User: How does a nanobody get a grip on a largely helical surface that mixes aromatic and aliphatic side chains with charged ones? The target is a tyrosine specific protein phosphatases domain-containing protein from Betaproteobacteria, possibly just one domain of it.

Target sequence: MTSRLKAVIDELYRPAQRRKVFALSRAEAESLPRLPTTAVISITAPERPPANLDGFEHLLRLSFADVDHLGIELSARAREKVSKAFTVDQAEQVLSFVTGLPPGILSIVAHCEGGYSRSCAVAYVLNELYGYTVEFERLQNANPSVVKMLRKAAATHTKR

Starting nanobody: EVQLVESGGGLVQTGDSLRLSCAASGSDLDIPPMAWFRQAPGKQRELVARVYLGGDTEYADFAKVRFTISRDTAKQTVYLQMSSLRPEDTAVYYCAVRVWFTLYWGQGTQVTVSS

Computed backbone of the complex, before any changes:
Amino acid sequence: MTSRLKAVIDELYRPAQRRKVFALSRAEAESLPRLPTTAVISITAPERPPANLDGFEHLLRLSFADVDHLGIELSARAREKVSKAFTVDQAEQVLSFVTGLPPGILSIVAHCEGGYSRSCAVAYVLNELYGYTVEFERLQNANPSVVKMLRKAAATHTKR
Amino acid sequence: EVQLVESGGGLVQTGDSLRLSCAASGSDLDIPPMAWFRQAPGKQRELVARVYLGGDTEYADFAKVRFTISRDTAKQTVYLQMSSLRPEDTAVYYCAVRVWFTLYWGQGTQVTVSS
């Protein structure tokens, strides 16, 4: 177990004035203690089976490819993934899940396969929208299209 | 490129109120979190207040009672209403906004509170 993962686990137990969100890999998220105070946003690649997350009481499962589909230039590999990209409906699911969490939730864990892109985008936007505490130094590779779509969904969601 | 313009500073007396404004402009601004910081002579810059896109606010302990941050999203403007001002509130007040992973600062506006 890495020192960072040990520190994250310690933080999952610790109350704070603001909720925290951690971006983790699939393997890291699967190894977490199943705390009733931890909510999980699970992002899996479309070709992968669901992550092993039984025991979490608050769990949102999403499946979409890691592609910057709103980007100006797409590689041939990226173009193959666009049909499985993050959707408006998935963005709304994220926001409804987060805003519907009970007050006893201390933390959100967002994971994707590697923990570097899709999950980081979710963490980044939860900080922007709701002030969740984040590890900014770990978010620099956040998927820009996921960020943009979550922001746009939030503008519509906030007006309601 | 984001530009921030602070206004509303000045010389006031202990007990007075003052409202600071910060207008943000730029070609591709989405709705970022906006914040006020302050720096007194010889001290480090410190957070005063922040407002998040979802409407939540965060205050430093010294500001919780006497200061109110608010935001007009249509005008891309954040305000800091300061009440019951004290000489220790004397500082340069800075507006800040994060766009992606870059933190932008205004030039600052001086607030001086005389006893």

Model: It has to cover nonpolar surface while leaving polar groups a partner or access to water. All structures and outcomes here are computed predictions, not measurements. Numbering runs sequentially along each chain, without an antibody scheme. Every edit is in the binder and is judged against the current lead, initially the starting nanobody.

User: The first trial is Arg98Met, in CDR3, where the arginine rests against target Phe136. Would it make the binder better?

Model: Probably not; it looks worse, and the variant has no reliable modelled pose. Methionine keeps a long, flexible chain but lacks the flat, charged guanidinium group, which may be what suits the aromatic ring.

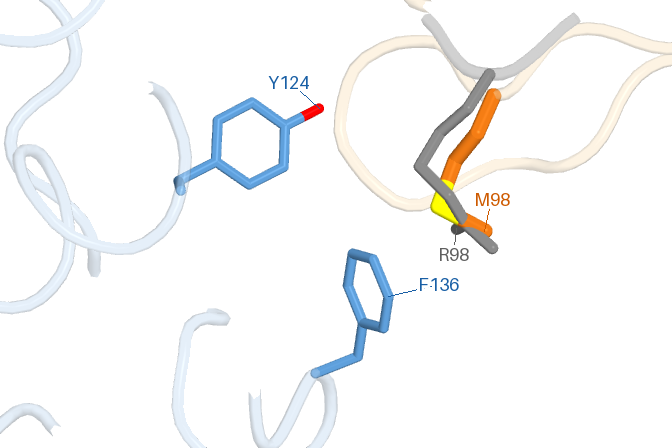
Arg98Met beside target Tyr124 and Phe136, with the old side chain gray, the new one orange and target residues blue. Dashes in these pictures mark polar contacts in a single prediction; only those that persist from model to model count as bonds in the text.

User: Phe101, also in CDR3, nestles against target Tyr124, Leu139 and Gln140. Quick sanity check on Phe101Asn: gain, loss, or wash?

Model: A predicted loss, with the binder's placement left uncertain. A small polar amide is presumably a poor substitute for a ring lying among aromatic and aliphatic neighbours.

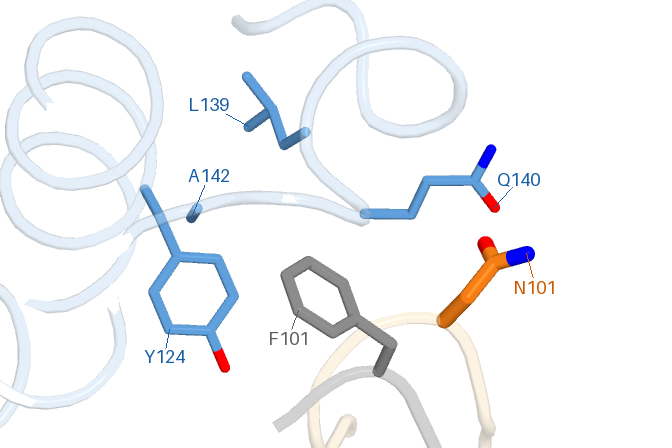
Phe101Asn laid onto the earlier design's pose, with target Tyr124, Leu139, Gln140 and Ala142.

User: In CDR2, Tyr52 touches target Arg18 and Gly131. If Tyr52Phe were the only difference from the current lead, would binding remain the same?

Model: Yes, it is expected to stay about the same. Phenylalanine touches the same residues, so the hydroxyl seems dispensable. The salt bridge from binder Asp56 to target Arg18 disappears at no evident cost. The current lead keeps its tyrosine.

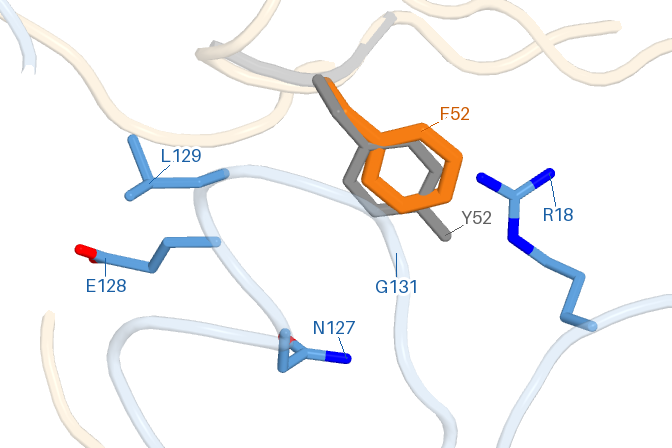
Tyr52Phe with target Arg18, Asn127, Glu128, Leu129 and Gly131.

User: Tyr52Leu replaces that same ring next to target Arg18 and Gly131. Should it be considered a gain-of-binding variant?

Model: No, it is predicted to lose binding, and no dependable pose emerges. Since phenylalanine is tolerated and leucine is not, the position probably needs a flat ring, beyond mere hydrophobicity.

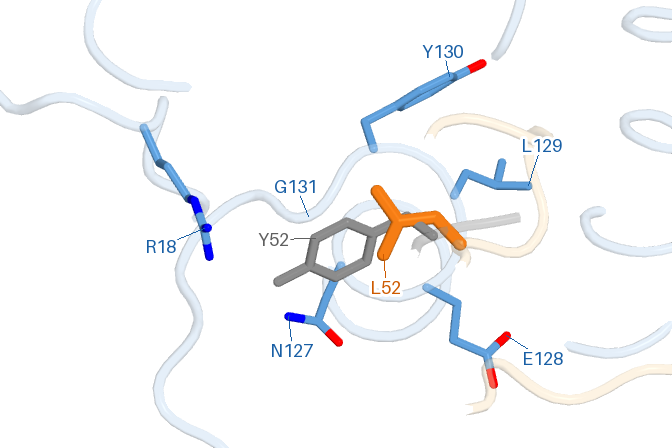
Tyr52Leu with target Arg18 and the stretch from Asn127 to Gly131.

User: Asp30 in CDR1 forms a salt bridge with target Arg151, and Arg98 lies on target Phe136. Does Asp30Tyr together with Arg98Tyr make this binder stickier?

Model: No, far less sticky by prediction, with no trustworthy arrangement of the complex. The pair removes a salt-bridging carboxylate and the arginine at once, so the damage cannot be apportioned.

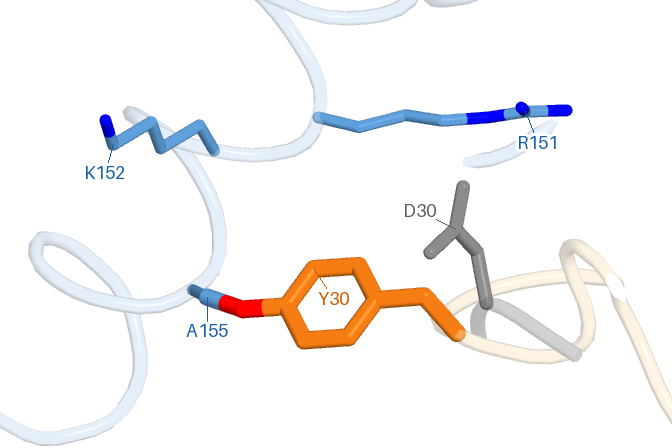
Asp30Tyr near target Arg151, Lys152 and Ala155.

User: Real talk, is Arg98Leu, at that same contact with target Phe136, bad news for binding?

Model: Yes, predicted binding suffers, and the pose is again unresolved. Leucine and methionine both fall short, which suggests that a greasy side chain cannot replace arginine's reach or charge.

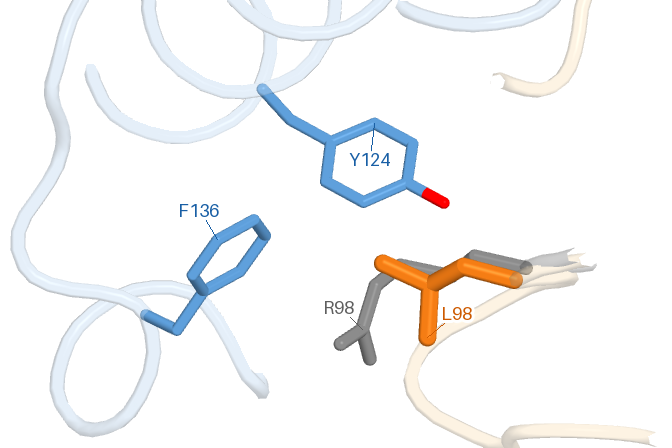
Arg98Leu beside target Tyr124 and Phe136.

User: Gly54 in CDR2 makes a backbone-to-backbone hydrogen bond with target Leu129. Would Gly54Ser make the binder better?

Model: Probably not; it looks unchanged. Serine keeps that bond, adds one from its hydroxyl to the Leu129 backbone, and touches target Tyr130. The cost of taking the hydroxyl out of water may cancel the benefit. Glycine stays for now.

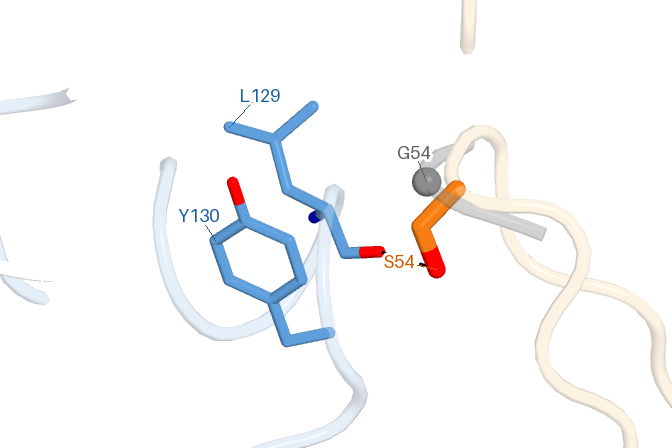
Gly54Ser beside target Leu129 and Tyr130.

User: Trp100 in CDR3 leans on target Pro144 and Val147, while its backbone hydrogen-bonds to target Tyr124. Trp100Phe: gain, loss, or wash?

Model: A loss in the predictions, which cannot place the variant with confidence. The smaller ring probably covers less of this nonpolar patch than the indole does.

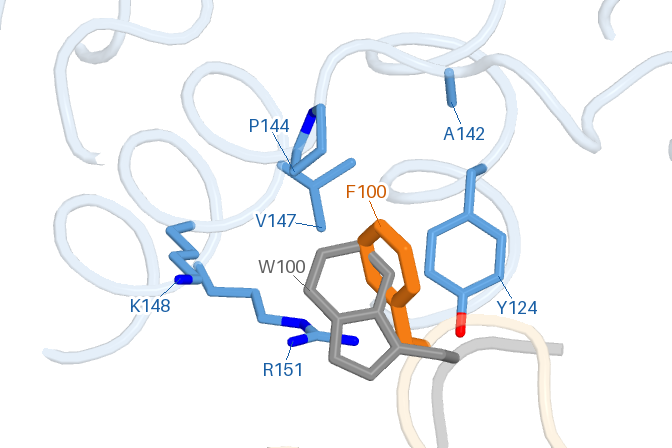
Trp100Phe with target Tyr124, Ala142, Pro144, Val147, Lys148 and Arg151.

User: Back to Gly54 and its backbone bond with target Leu129. With Gly54Asp as the only difference, would binding remain the same?

Model: Yes, roughly, as computed, though the contacts shift. Aspartate loses that bond and only grazes target Thr158, while binder Leu53 loses its hold on target Glu128 and Leu129. Meanwhile binder Ile31 and Pro32 meet Glu128, and Ile31 also reaches target Arg151. CDR1 may be compensating for CDR2. The edit is not kept.

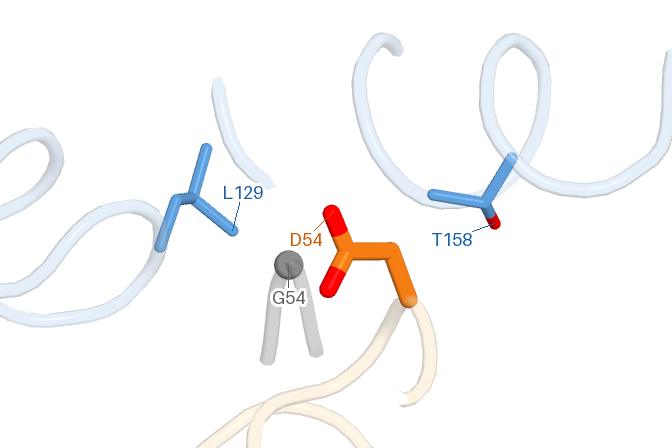
Gly54Asp with target Leu129 and Thr158.

User: Leu103 in CDR3 has no lasting contact with the target. Does Leu103Glu count as a gain-of-binding variant?

Model: No, the predicted effect is neutral. Glutamate finds no steady partner either, so the position probably lies outside the interface. Leucine remains.

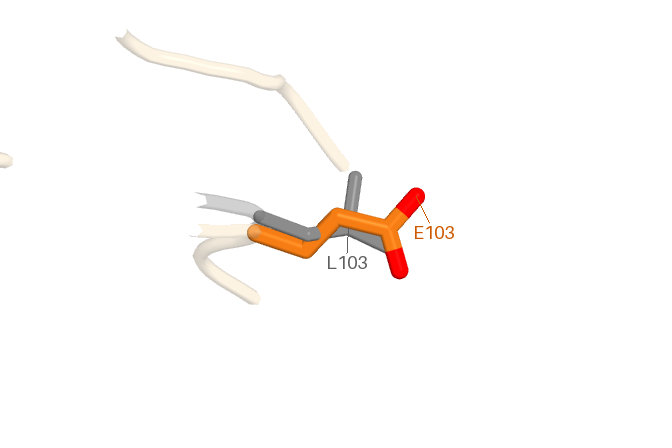
Leu103Glu, with no target residue near enough to be drawn.

User: Arg98Trp puts an indole where arginine meets target Phe136. Does that make the binder stickier?

Model: No, it is modelled as much less sticky, without a credible pose. Stacking rings sounds attractive, but a wide, rigid, uncharged group may not fit where a slender cation does.

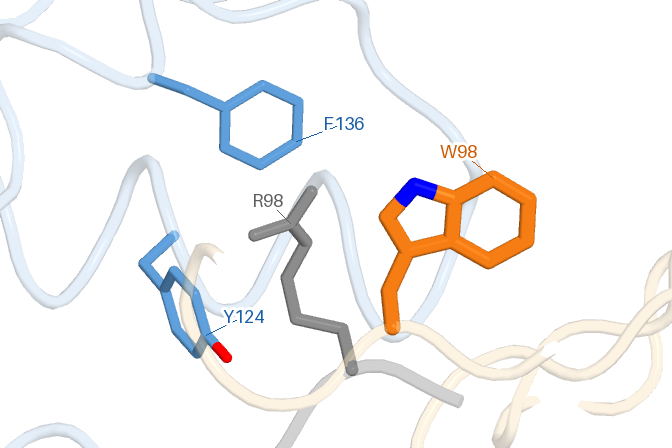
Arg98Trp beside target Tyr124 and Phe136.

User: In CDR2, Asp56 forms a salt bridge with target Arg18, and Thr57 just brushes that arginine. Are Asp56Thr and Thr57Tyr together bad news for binding?

Model: No, good news: predicted binding rises, and this becomes the current lead. Thr56 gives up the salt bridge and settles against target Tyr130, while the backbone of Tyr57 hydrogen-bonds to Arg18. Covering a ring may be worth more than an ion pair competing with water, but neither edit can claim the gain alone.

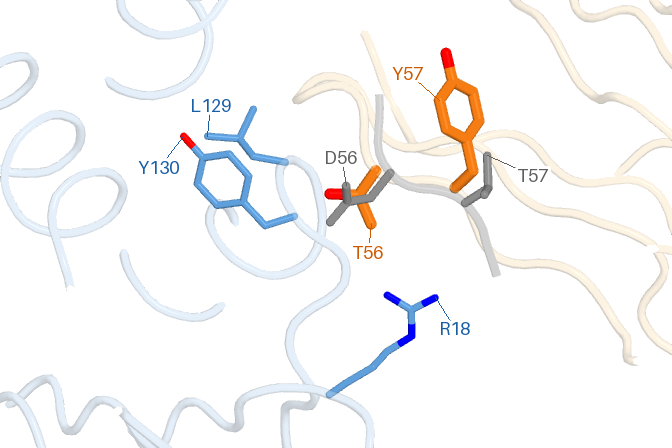
Asp56Thr and Thr57Tyr with target Arg18, Leu129 and Tyr130.

User: On this new current lead, Gly54 still has its backbone bond to target Leu129. Would Gly54Ala make the binder better?

Model: Probably, yes, and it is carried forward. Alanine preserves the bond and packs against target Leu129 and Tyr130, while binder Leu53 adds packing with target Glu128. A methyl likely fills the space without the desolvation cost of serine or aspartate, although those edits were made on the starting design.

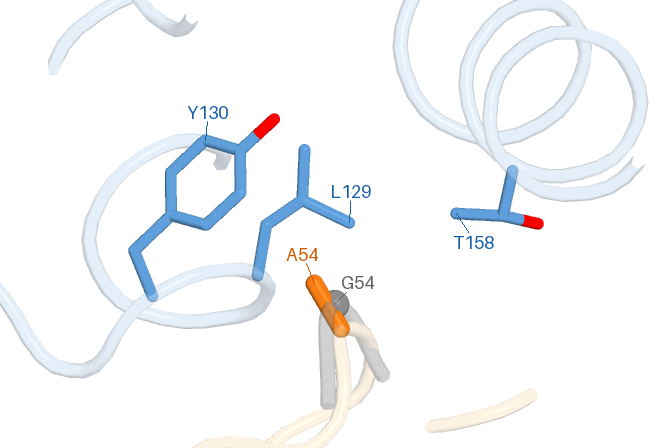
Gly54Ala with target Leu129, Tyr130 and Thr158.

User: Thr56 now sits against target Tyr130. Quick check on Thr56Val: gain, loss, or wash?

Model: A predicted gain, so valine joins the current lead. It touches the same tyrosine. Valine has nearly threonine's shape, with a methyl in place of the hydroxyl, so the likely benefit is a more nonpolar surface against the ring.

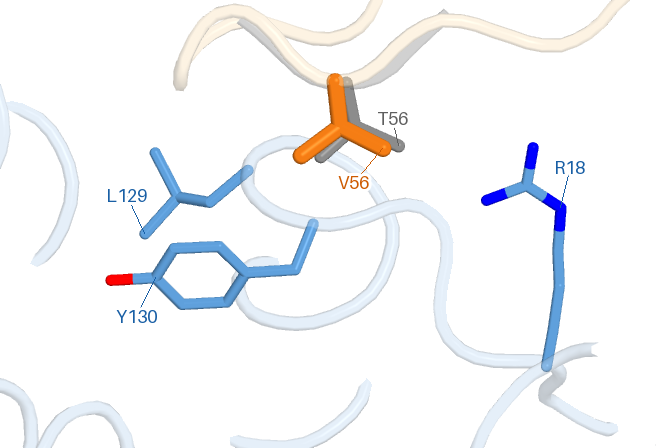
Thr56Val with target Arg18, Leu129 and Tyr130.

User: Tyr57 hydrogen-bonds through its backbone to target Arg18. If Tyr57Phe were the only difference, would binding remain the same?

Model: Yes, the prediction is about level. Phenylalanine makes only glancing contact with Arg18, so neither the hydroxyl nor that backbone bond seems to matter much. Tyrosine is retained.

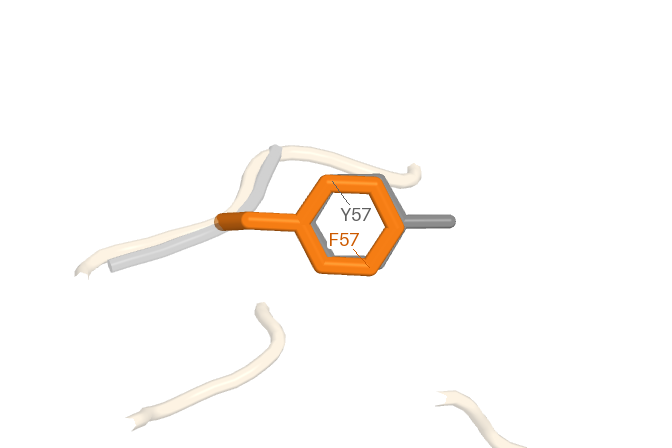
Tyr57Phe, with no target residue close enough to appear.

User: In the current lead, Trp100 covers target Tyr124, Pro144 and Val147, and keeps its backbone bond to Tyr124. Is Trp100Met a gain-of-binding variant?

Model: No, it is expected to lose binding. The backbone bond survives but the packing goes, and a new salt bridge from binder Glu58 to target Arg18 does not make up for it. As with phenylalanine, the indole's broad surface seems to be what is missed.

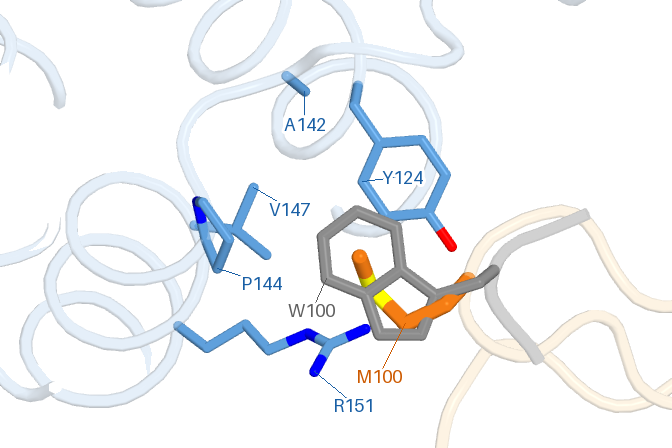
Trp100Met with target Tyr124, Ala142, Pro144, Val147 and Arg151.

User: Leu53 in CDR2 touches target Glu128 and Leu129, with a backbone-to-backbone hydrogen bond to Glu128. Does Leu53Arg make the binder stickier?

Model: Yes, stickier in the predictions, and it becomes the current lead. Arginine keeps those contacts and extends to target Arg151. Its longer chain may cover more surface, and nearby Glu128 may soften the repulsion between like charges, but the contacts do not fully explain the gain.

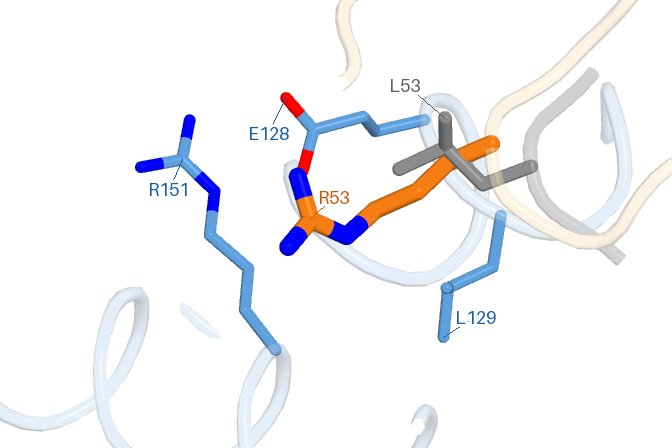
Leu53Arg with target Glu128, Leu129 and Arg151.

User: Arg98 still rests on target Phe136. Real talk, is Arg98Pro bad news for binding?

Model: Yes, computed binding suffers, so arginine stays. Proline makes no persistent contact with the target. It is probably too short to reach Phe136, and may also constrain the loop.

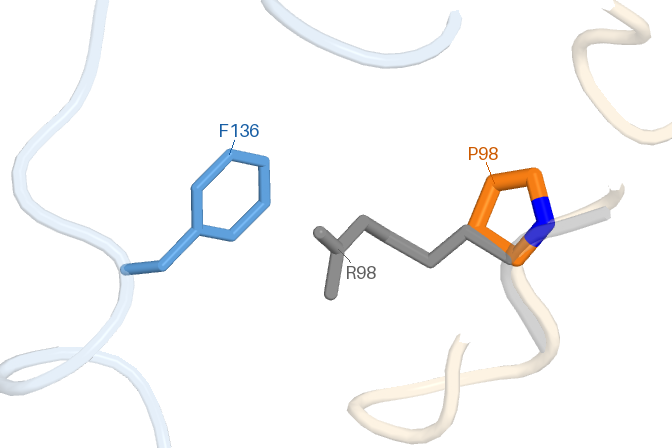
Arg98Pro with target Phe136.

User: Which design comes out best overall?

Model: The one carrying Leu53Arg, Gly54Ala, Asp56Val and Thr57Tyr, all in CDR2. It is predicted to bind far better than the start, with a confidently modelled interface.

Final sequence: EVQLVESGGGLVQTGDSLRLSCAASGSDLDIPPMAWFRQAPGKQRELVARVYRAGVYEYADFAKVRFTISRDTAKQTVYLQMSSLRPEDTAVYYCAVRVWFTLYWGQGTQVTVSS

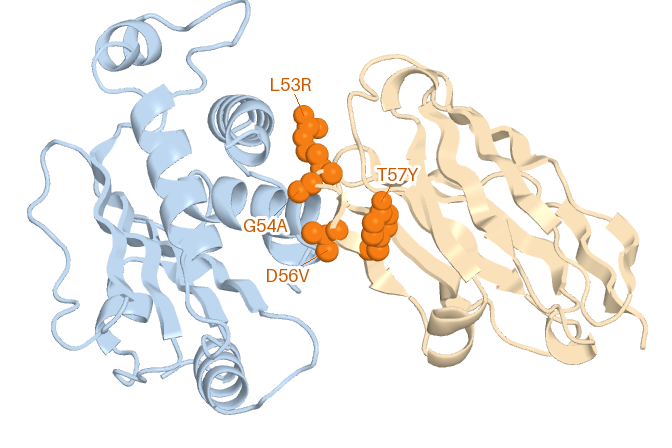
The whole final complex, with the target pale blue, the binder pale orange and side chains that differ from the start as orange spheres.

User: So what does this target want from a binder?

Model: In CDR3, the predictions favor Arg98 against target Phe136, the large indole of Trp100 across target Tyr124, Pro144 and Val147, and the ring of Phe101 among target Tyr124, Phe136, Leu139 and Gln140.

In CDR2, they favor an aromatic ring at binder position 52, over target Glu128, Tyr130 and Gly131, and backbone hydrogen bonds from positions 53 and 54 to target Glu128 and Leu129. Arginine suits 53, while small nonpolar side chains, alanine at 54 and valine at 56, suit target Tyr130. Binder Pro33 adds contact with Glu128, and binder Glu58 with target Arg18. The hydroxyls at binder 52 and 57 look optional, as does a salt bridge to Arg18, and position 103 seems indifferent to an added charge.

The predictions argue against nonpolar or aromatic replacements for binder Arg98, smaller side chains at 100, a small polar one at 101, and giving up the ring at 52.